Substitutions in a minibinder against a plasmid maintenance system antidote protein

The target is a plasmid maintenance system antidote protein from Rhodospirillaceae.

Target sequence: MSAPDDKPHHPGETLARRFMEPNRLGINQLARALAVPPNRISAILSGQRSITADTALRLARFFDTTALYWMNLQARYDLALTQQVLGEELRTTLSTLKDHQRTPLDNSPVAETAPPPLSEQAP

Starting binder sequence: SMSRAERVARELLEGLERKGSDKEASLVRYVLRRYENGGMTDEQLRKRAIRMFRIFLRYARERGDRDTARAVEEALRRLQ

Every structure described here, and every gain, loss or lack of change in binding, is a computed estimate rather than a measurement.

1. Problem: How does S1P/K23V, at the binder's N-terminus and in helix 2, affect binding? Solution: It is predicted to strengthen binding. Position 1 makes no lasting contact as either residue. V23 packs against target D78 and L81 as lysine did, and a compact nonpolar side chain may suit that leucine better. Binder D67 gains a hydrogen bond to target Q48, while binder L27 loses contact with target L81. Neither substitution is tested alone, and together they become the baseline.

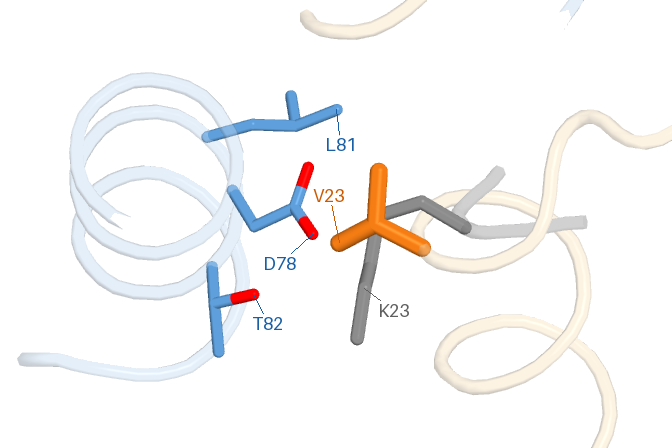
K23V beside target D78, L81 and T82, with the old side chain in gray, the new one in orange and target residues in blue. These views use one predicted model apiece and draw its polar contacts as dashes; some don't hold up in repeat predictions, and the text doesn't count them.

2. Problem: What follows from L27R/G64S, in helix 2 and the loop after helix 3? Solution: The variant is predicted to bind much more weakly, and no reliable complex emerges. Binder L27 had rested on target T82, V85 and L86, whereas G64 only grazed target S46. A charge on that largely nonpolar patch is a plausible cause, though the serine may contribute. The baseline stays.

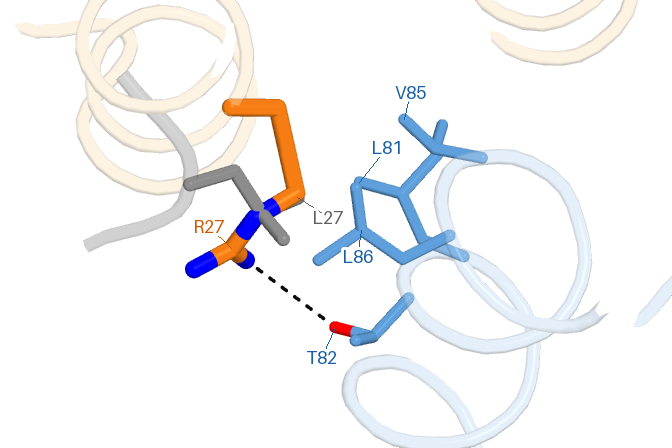
L27R with target L81, T82, V85 and L86.

3. Problem: How does Y30R/F56M, in helices 2 and 3, compare with the baseline? Solution: It is predicted to weaken binding greatly and is dropped. Binder R30 still touches target L86 but loses tyrosine's packing and hydrogen bond with E89, despite its complementary charge. M56 gives up phenylalanine's contacts with target L81 and V85. Either ring, or both, may be needed to cover this surface.

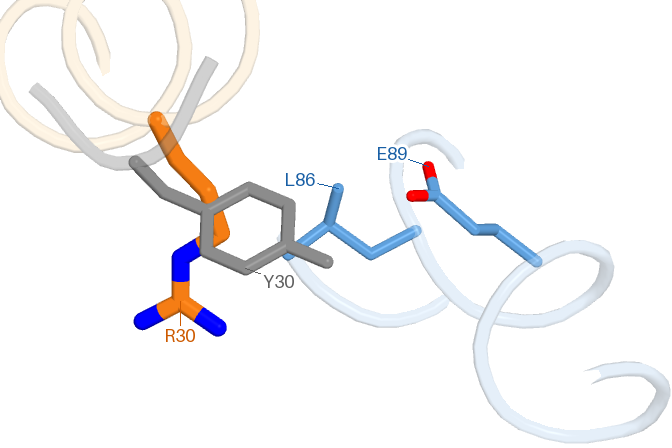
Y30R with target L86 and E89.

4. Problem: What does R58H do in helix 3? Solution: It is predicted to weaken binding, so arginine stays. Binder R58 donates a hydrogen bond to target Q84, whereas histidine makes no lasting contact, probably because it is too short.

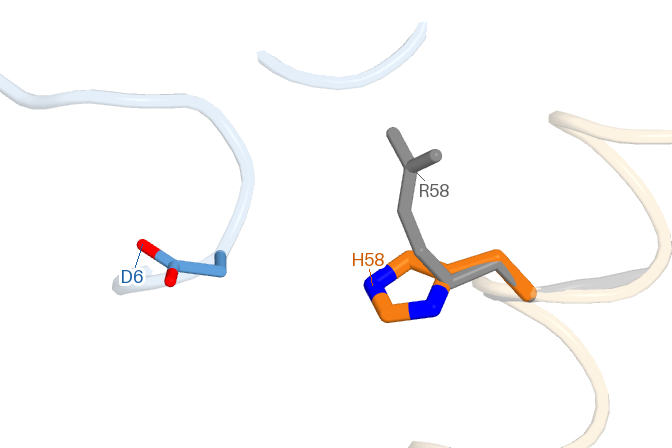
R58H near target D6, with the old binder superimposed on the new pose.

5. Problem: What is the effect of R63N, at the end of helix 3? Solution: Predicted binding is much weaker, and the baseline stands. Binder R63 packs against target H10 and G47 and hydrogen-bonds to Y77 and the G47 backbone. Asparagine merely brushes H10, S46 and Y77, suggesting that a polar group needs arginine's reach to work here.

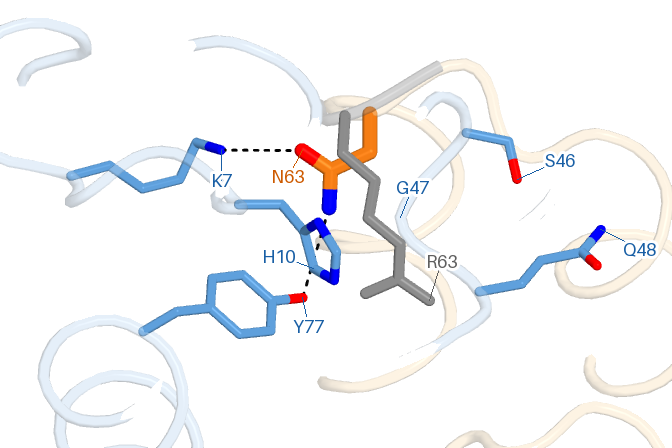
R63N among target K7, H10, S46, G47, Q48 and Y77.

6. Problem: How does R34A/D67E, in helices 2 and 4, fare? Solution: Predicted binding is about the same, and the variant is not adopted. Alanine removes binder R34's salt bridge to target E89, while E67 preserves the hydrogen bond to target Q48. The bridge looks dispensable, perhaps because binder Y30 and R48 also engage that glutamate.

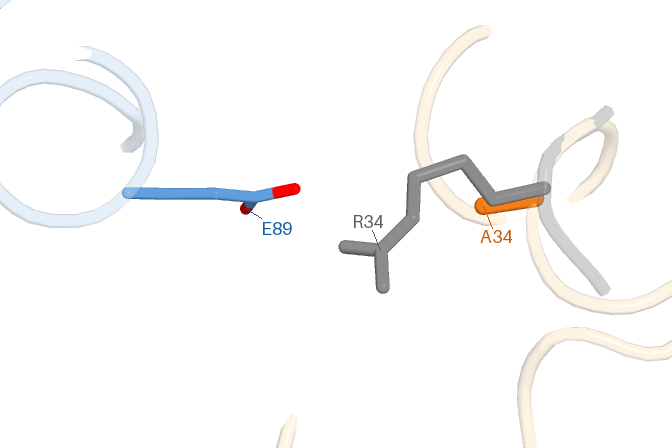
R34A with target E89.

7. Problem: What happens with S21N, in the loop before helix 2? Solution: Binding is predicted to be essentially unchanged, so serine remains. Its hydrogen bond to the backbone of target Q48 gives way to asparagine packing against that residue, and binder D67 loses its own bond to Q48. These polar contacts appear to be exchangeable.

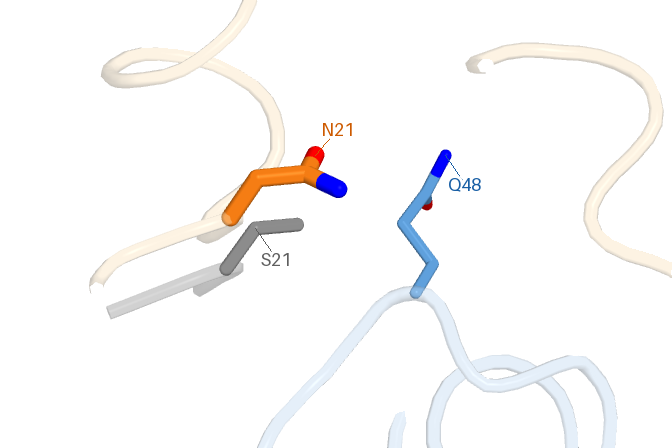
S21N with target Q48.

8. Problem: What does L27V/Y59A/R63E do across helices 2 and 3? Solution: It is predicted to weaken binding sharply, with no credible pose, and is set aside. Valine shortens the side chain facing target T82, V85 and L86. Alanine removes a ring that lay against target Y77, A80, L81 and Q84, and glutamate cannot donate arginine's hydrogen bonds. Their separate costs are unknown.

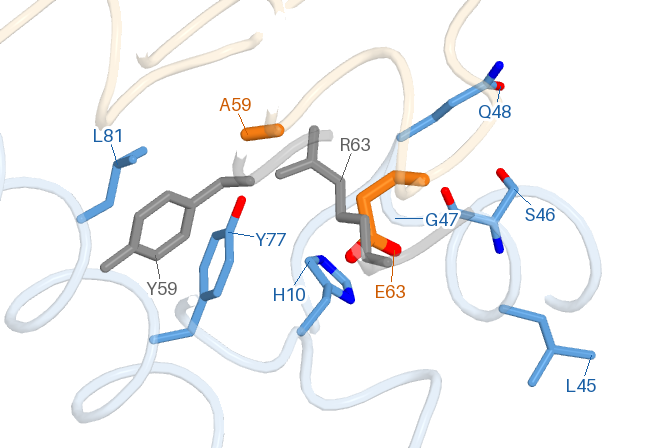
R63E and Y59A with target H10, L45, S46, G47, Q48, Y77 and L81.

9. Problem: How does K19I/I55Q, in the loop before helix 2 and in helix 3, affect binding? Solution: The variant is predicted to bind far more weakly and cannot be placed reliably, so the baseline holds. Binder K19 had packed against target Q48, and I55 against Q84 and V85. A polar amide may cover the valine poorly, but the loop substitution could also matter.

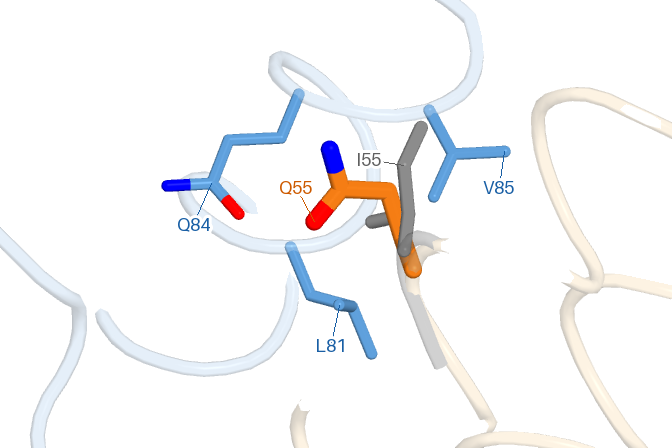
I55Q with target L81, Q84 and V85.

10. Problem: What comes of L27M/Y30N/I55A, in helices 2 and 3? Solution: A large loss of binding is predicted, and the docking is uncertain. The original binder side chains together covered target T82, Q84, V85, L86 and E89. Methionine is more flexible than leucine, and the other replacements are much smaller, so they probably fit this stretch less well. None is kept.

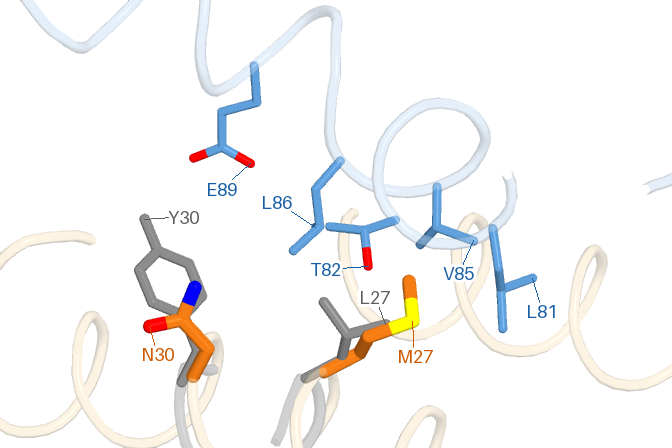
L27M and Y30N with target L81, T82, V85, L86 and E89.

11. Problem: What is the effect of Y59F in helix 3? Solution: The variant is predicted to bind more tightly and becomes the baseline. Phenylalanine loses tyrosine's hydrogen bond to the backbone of target A80, but retains the packing against Y77, A80, L81 and Q84 and adds contact with K7. The ring seems to be what counts, and the hydroxyl's bond may not repay the cost of shedding water.

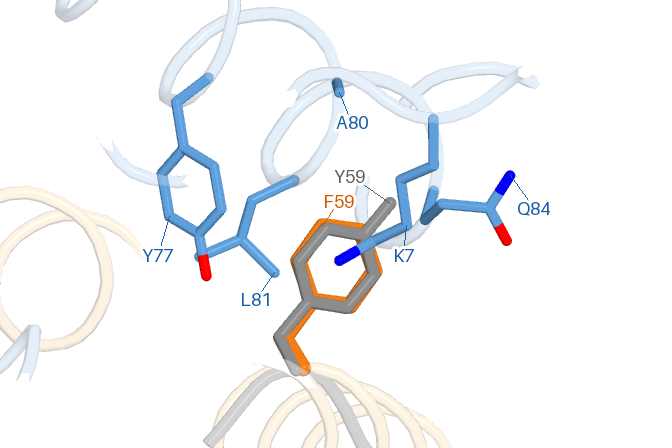
Y59F with target K7, Y77, A80, L81 and Q84.

12. Problem: How does R63T, at the end of helix 3, compare? Solution: It is predicted to weaken binding greatly, so arginine is retained. Threonine touches only target H10, losing the hydrogen bonds to G47 and Y77, and binder E62 loses its salt bridge to target K7. New contacts, including a hydrogen bond from binder E24 to target Y77, do not compensate. As with asparagine, short reach is a likely cause.

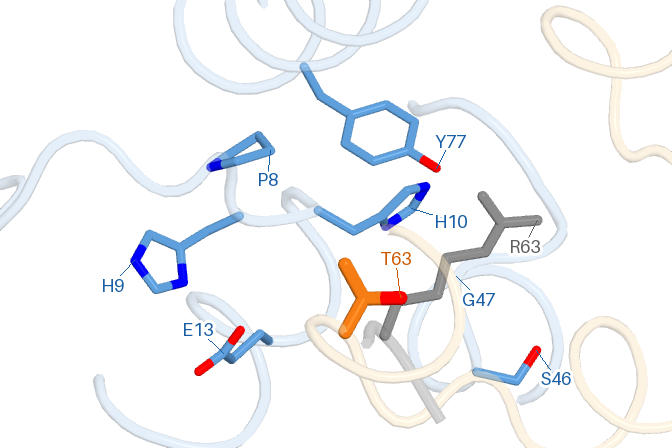
R63T with target P8, H9, H10, E13, S46, G47 and Y77.

13. Problem: What does the charge reversal E24K do in helix 2? Solution: Weaker binding is predicted, and glutamate stays. Lysine trades packing against target L81 for a hydrogen bond to the G47 backbone. Binder F56 also loses contact with target V85, and F59 with target K7, so the new bond apparently does not offset the lost packing.

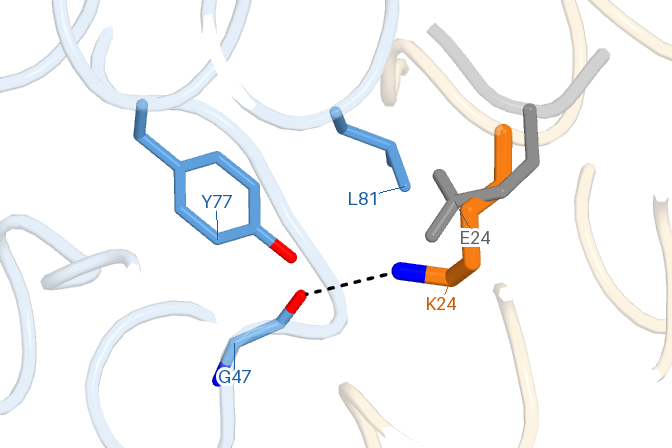
E24K with target G47, Y77 and L81.

14. Problem: What follows from E62L/G64M, in helix 3 and the next loop? Solution: The variant is predicted to bind much more weakly and is discarded. Leucine still touches target K7 but cannot form glutamate's salt bridge. Methionine loses glycine's slight contact with target S46 and may strain the turn. Either could account for the result.

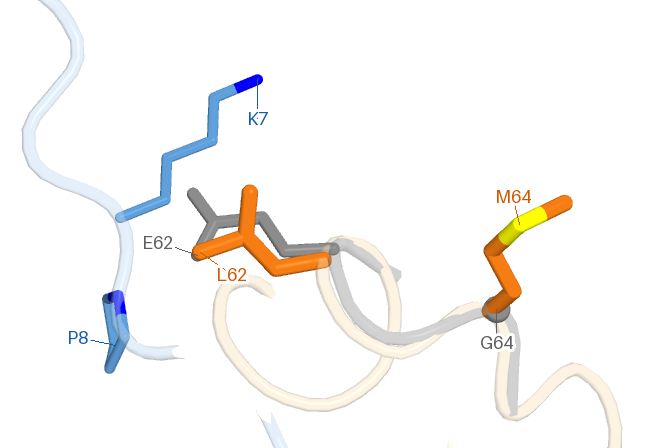
E62L and G64M with target K7 and P8.

15. Problem: How does T68Y in helix 4 fare? Solution: It is predicted to weaken binding substantially, leaving the baseline in place. Threonine only skims target Q48, and tyrosine makes no lasting contact. Binder F59 shifts from target K7 to P8, and binder R63 gains a hydrogen bond to the backbone of target S46. These changes do not explain so large a loss.

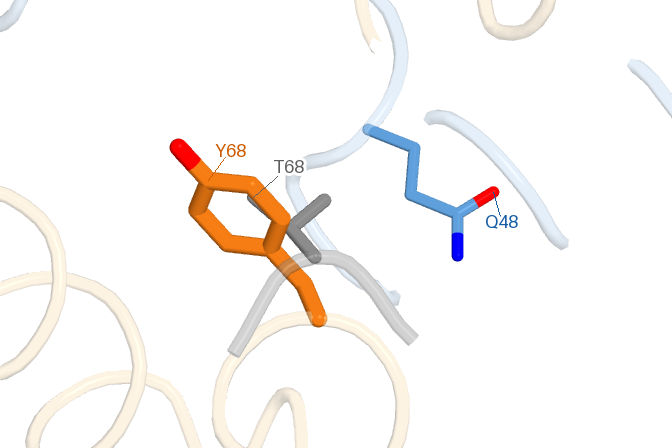
T68Y with target Q48.

16. Problem: What does K19P/D22E/M40Y do, in the loop before helix 2, the helix itself and the loop after it? Solution: It is predicted to strengthen binding and becomes the baseline. No new side chain holds a target contact, whereas binder K19 had brushed target Q48 and R49, and D22 had brushed S50. Elsewhere, binder R63 gains packing against target Y77, and binder D65 gains packing against G47 and a backbone hydrogen bond with S46. The benefit may be indirect and cannot be assigned to one substitution.

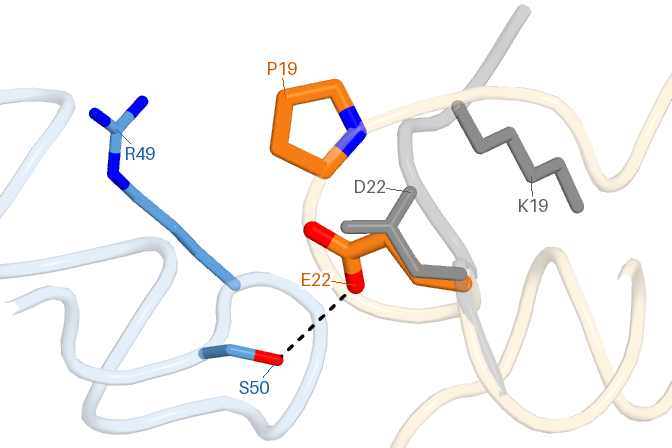
K19P and D22E near target R49 and S50, with the old binder superimposed on the new pose.

17. Problem: What is the effect of V23Y/R66L, in helices 2 and 4? Solution: Predicted binding falls steeply, and neither substitution is carried forward. Binder Y23 keeps contact with target D78 but loses L81, while L66 loses arginine's faint contact with target Q48. The ring may be too bulky for valine's place, although it is not tested alone.

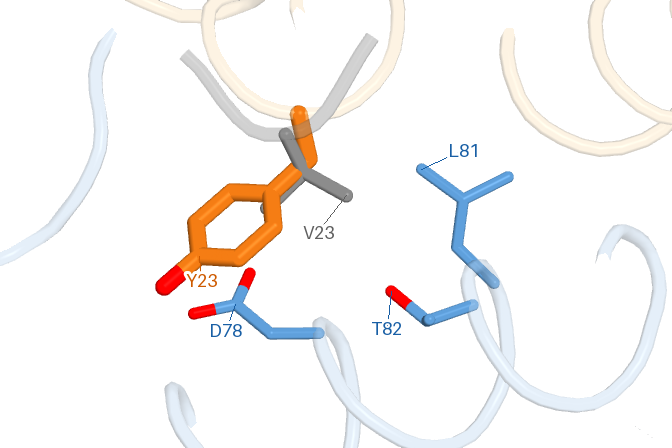
V23Y with target D78, L81 and T82.

18. Problem: How does E22Q/R34S/R48Y, in helices 2 and 3, affect binding? Solution: Little or no change is predicted, so the baseline remains. Binder position 22 stays out of contact, and positions 34 and 48 lose their salt bridges to target E89. Binder Y48 instead hydrogen-bonds to E89 and packs against target L118, while binder R51 takes over its hydrogen bond to the backbone of target V85. These replacements may balance the losses.

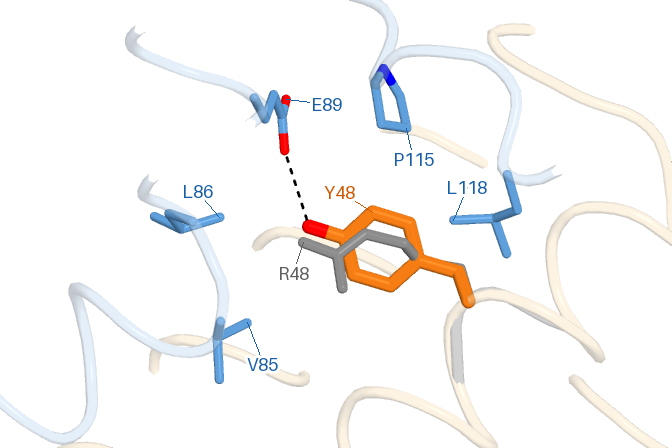
R48Y with target V85, L86, E89, P115 and L118, with the old binder superimposed on the new pose.

The best design is variant 16, carrying S1P/K19P/D22E/K23V/M40Y/Y59F. It is predicted to bind much more tightly than the starting binder, with a confidently modelled interface.

Final binder sequence: PMSRAERVARELLEGLERPGSEVEASLVRYVLRRYENGGYTDEQLRKRAIRMFRIFLRFARERGDRDTARAVEEALRRLQ

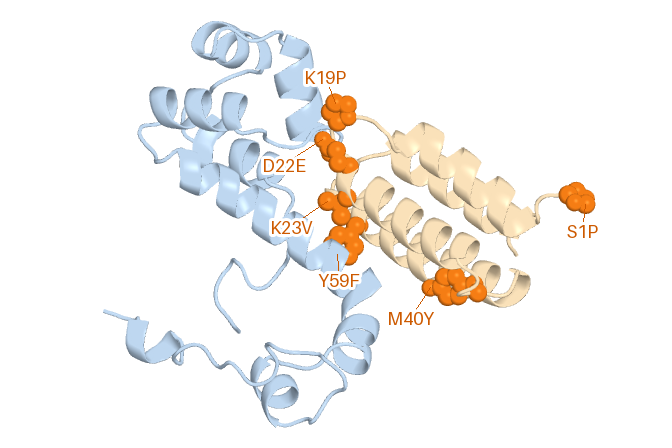
The final complex, with the target in pale blue, the binder in pale orange and side chains that differ from the start as orange spheres.

The predictions favor a binder that covers the target helix from Y77 to L86 with well-fitted nonpolar side chains. Phenylalanine is preferred to tyrosine at binder position 59. Binder V23, L27, Y30, I55 and F56 supply much of the remaining packing, though the evidence for them comes from combined substitutions.

Around that patch, the predictions favor long polar side chains on the binder: above all R63, reaching target G47 and Y77, then R58, reaching Q84, and E24, lying against L81. Binder D65 and D67 hydrogen-bond to the target's S46–Q48 segment, while the salt bridges to target E89 appear replaceable. The changes to avoid are shortening binder R63 or R58, reversing the charge of E24, placing tyrosine at 68 and, less certainly, shrinking or charging the nonpolar contacts or replacing E62 or G64.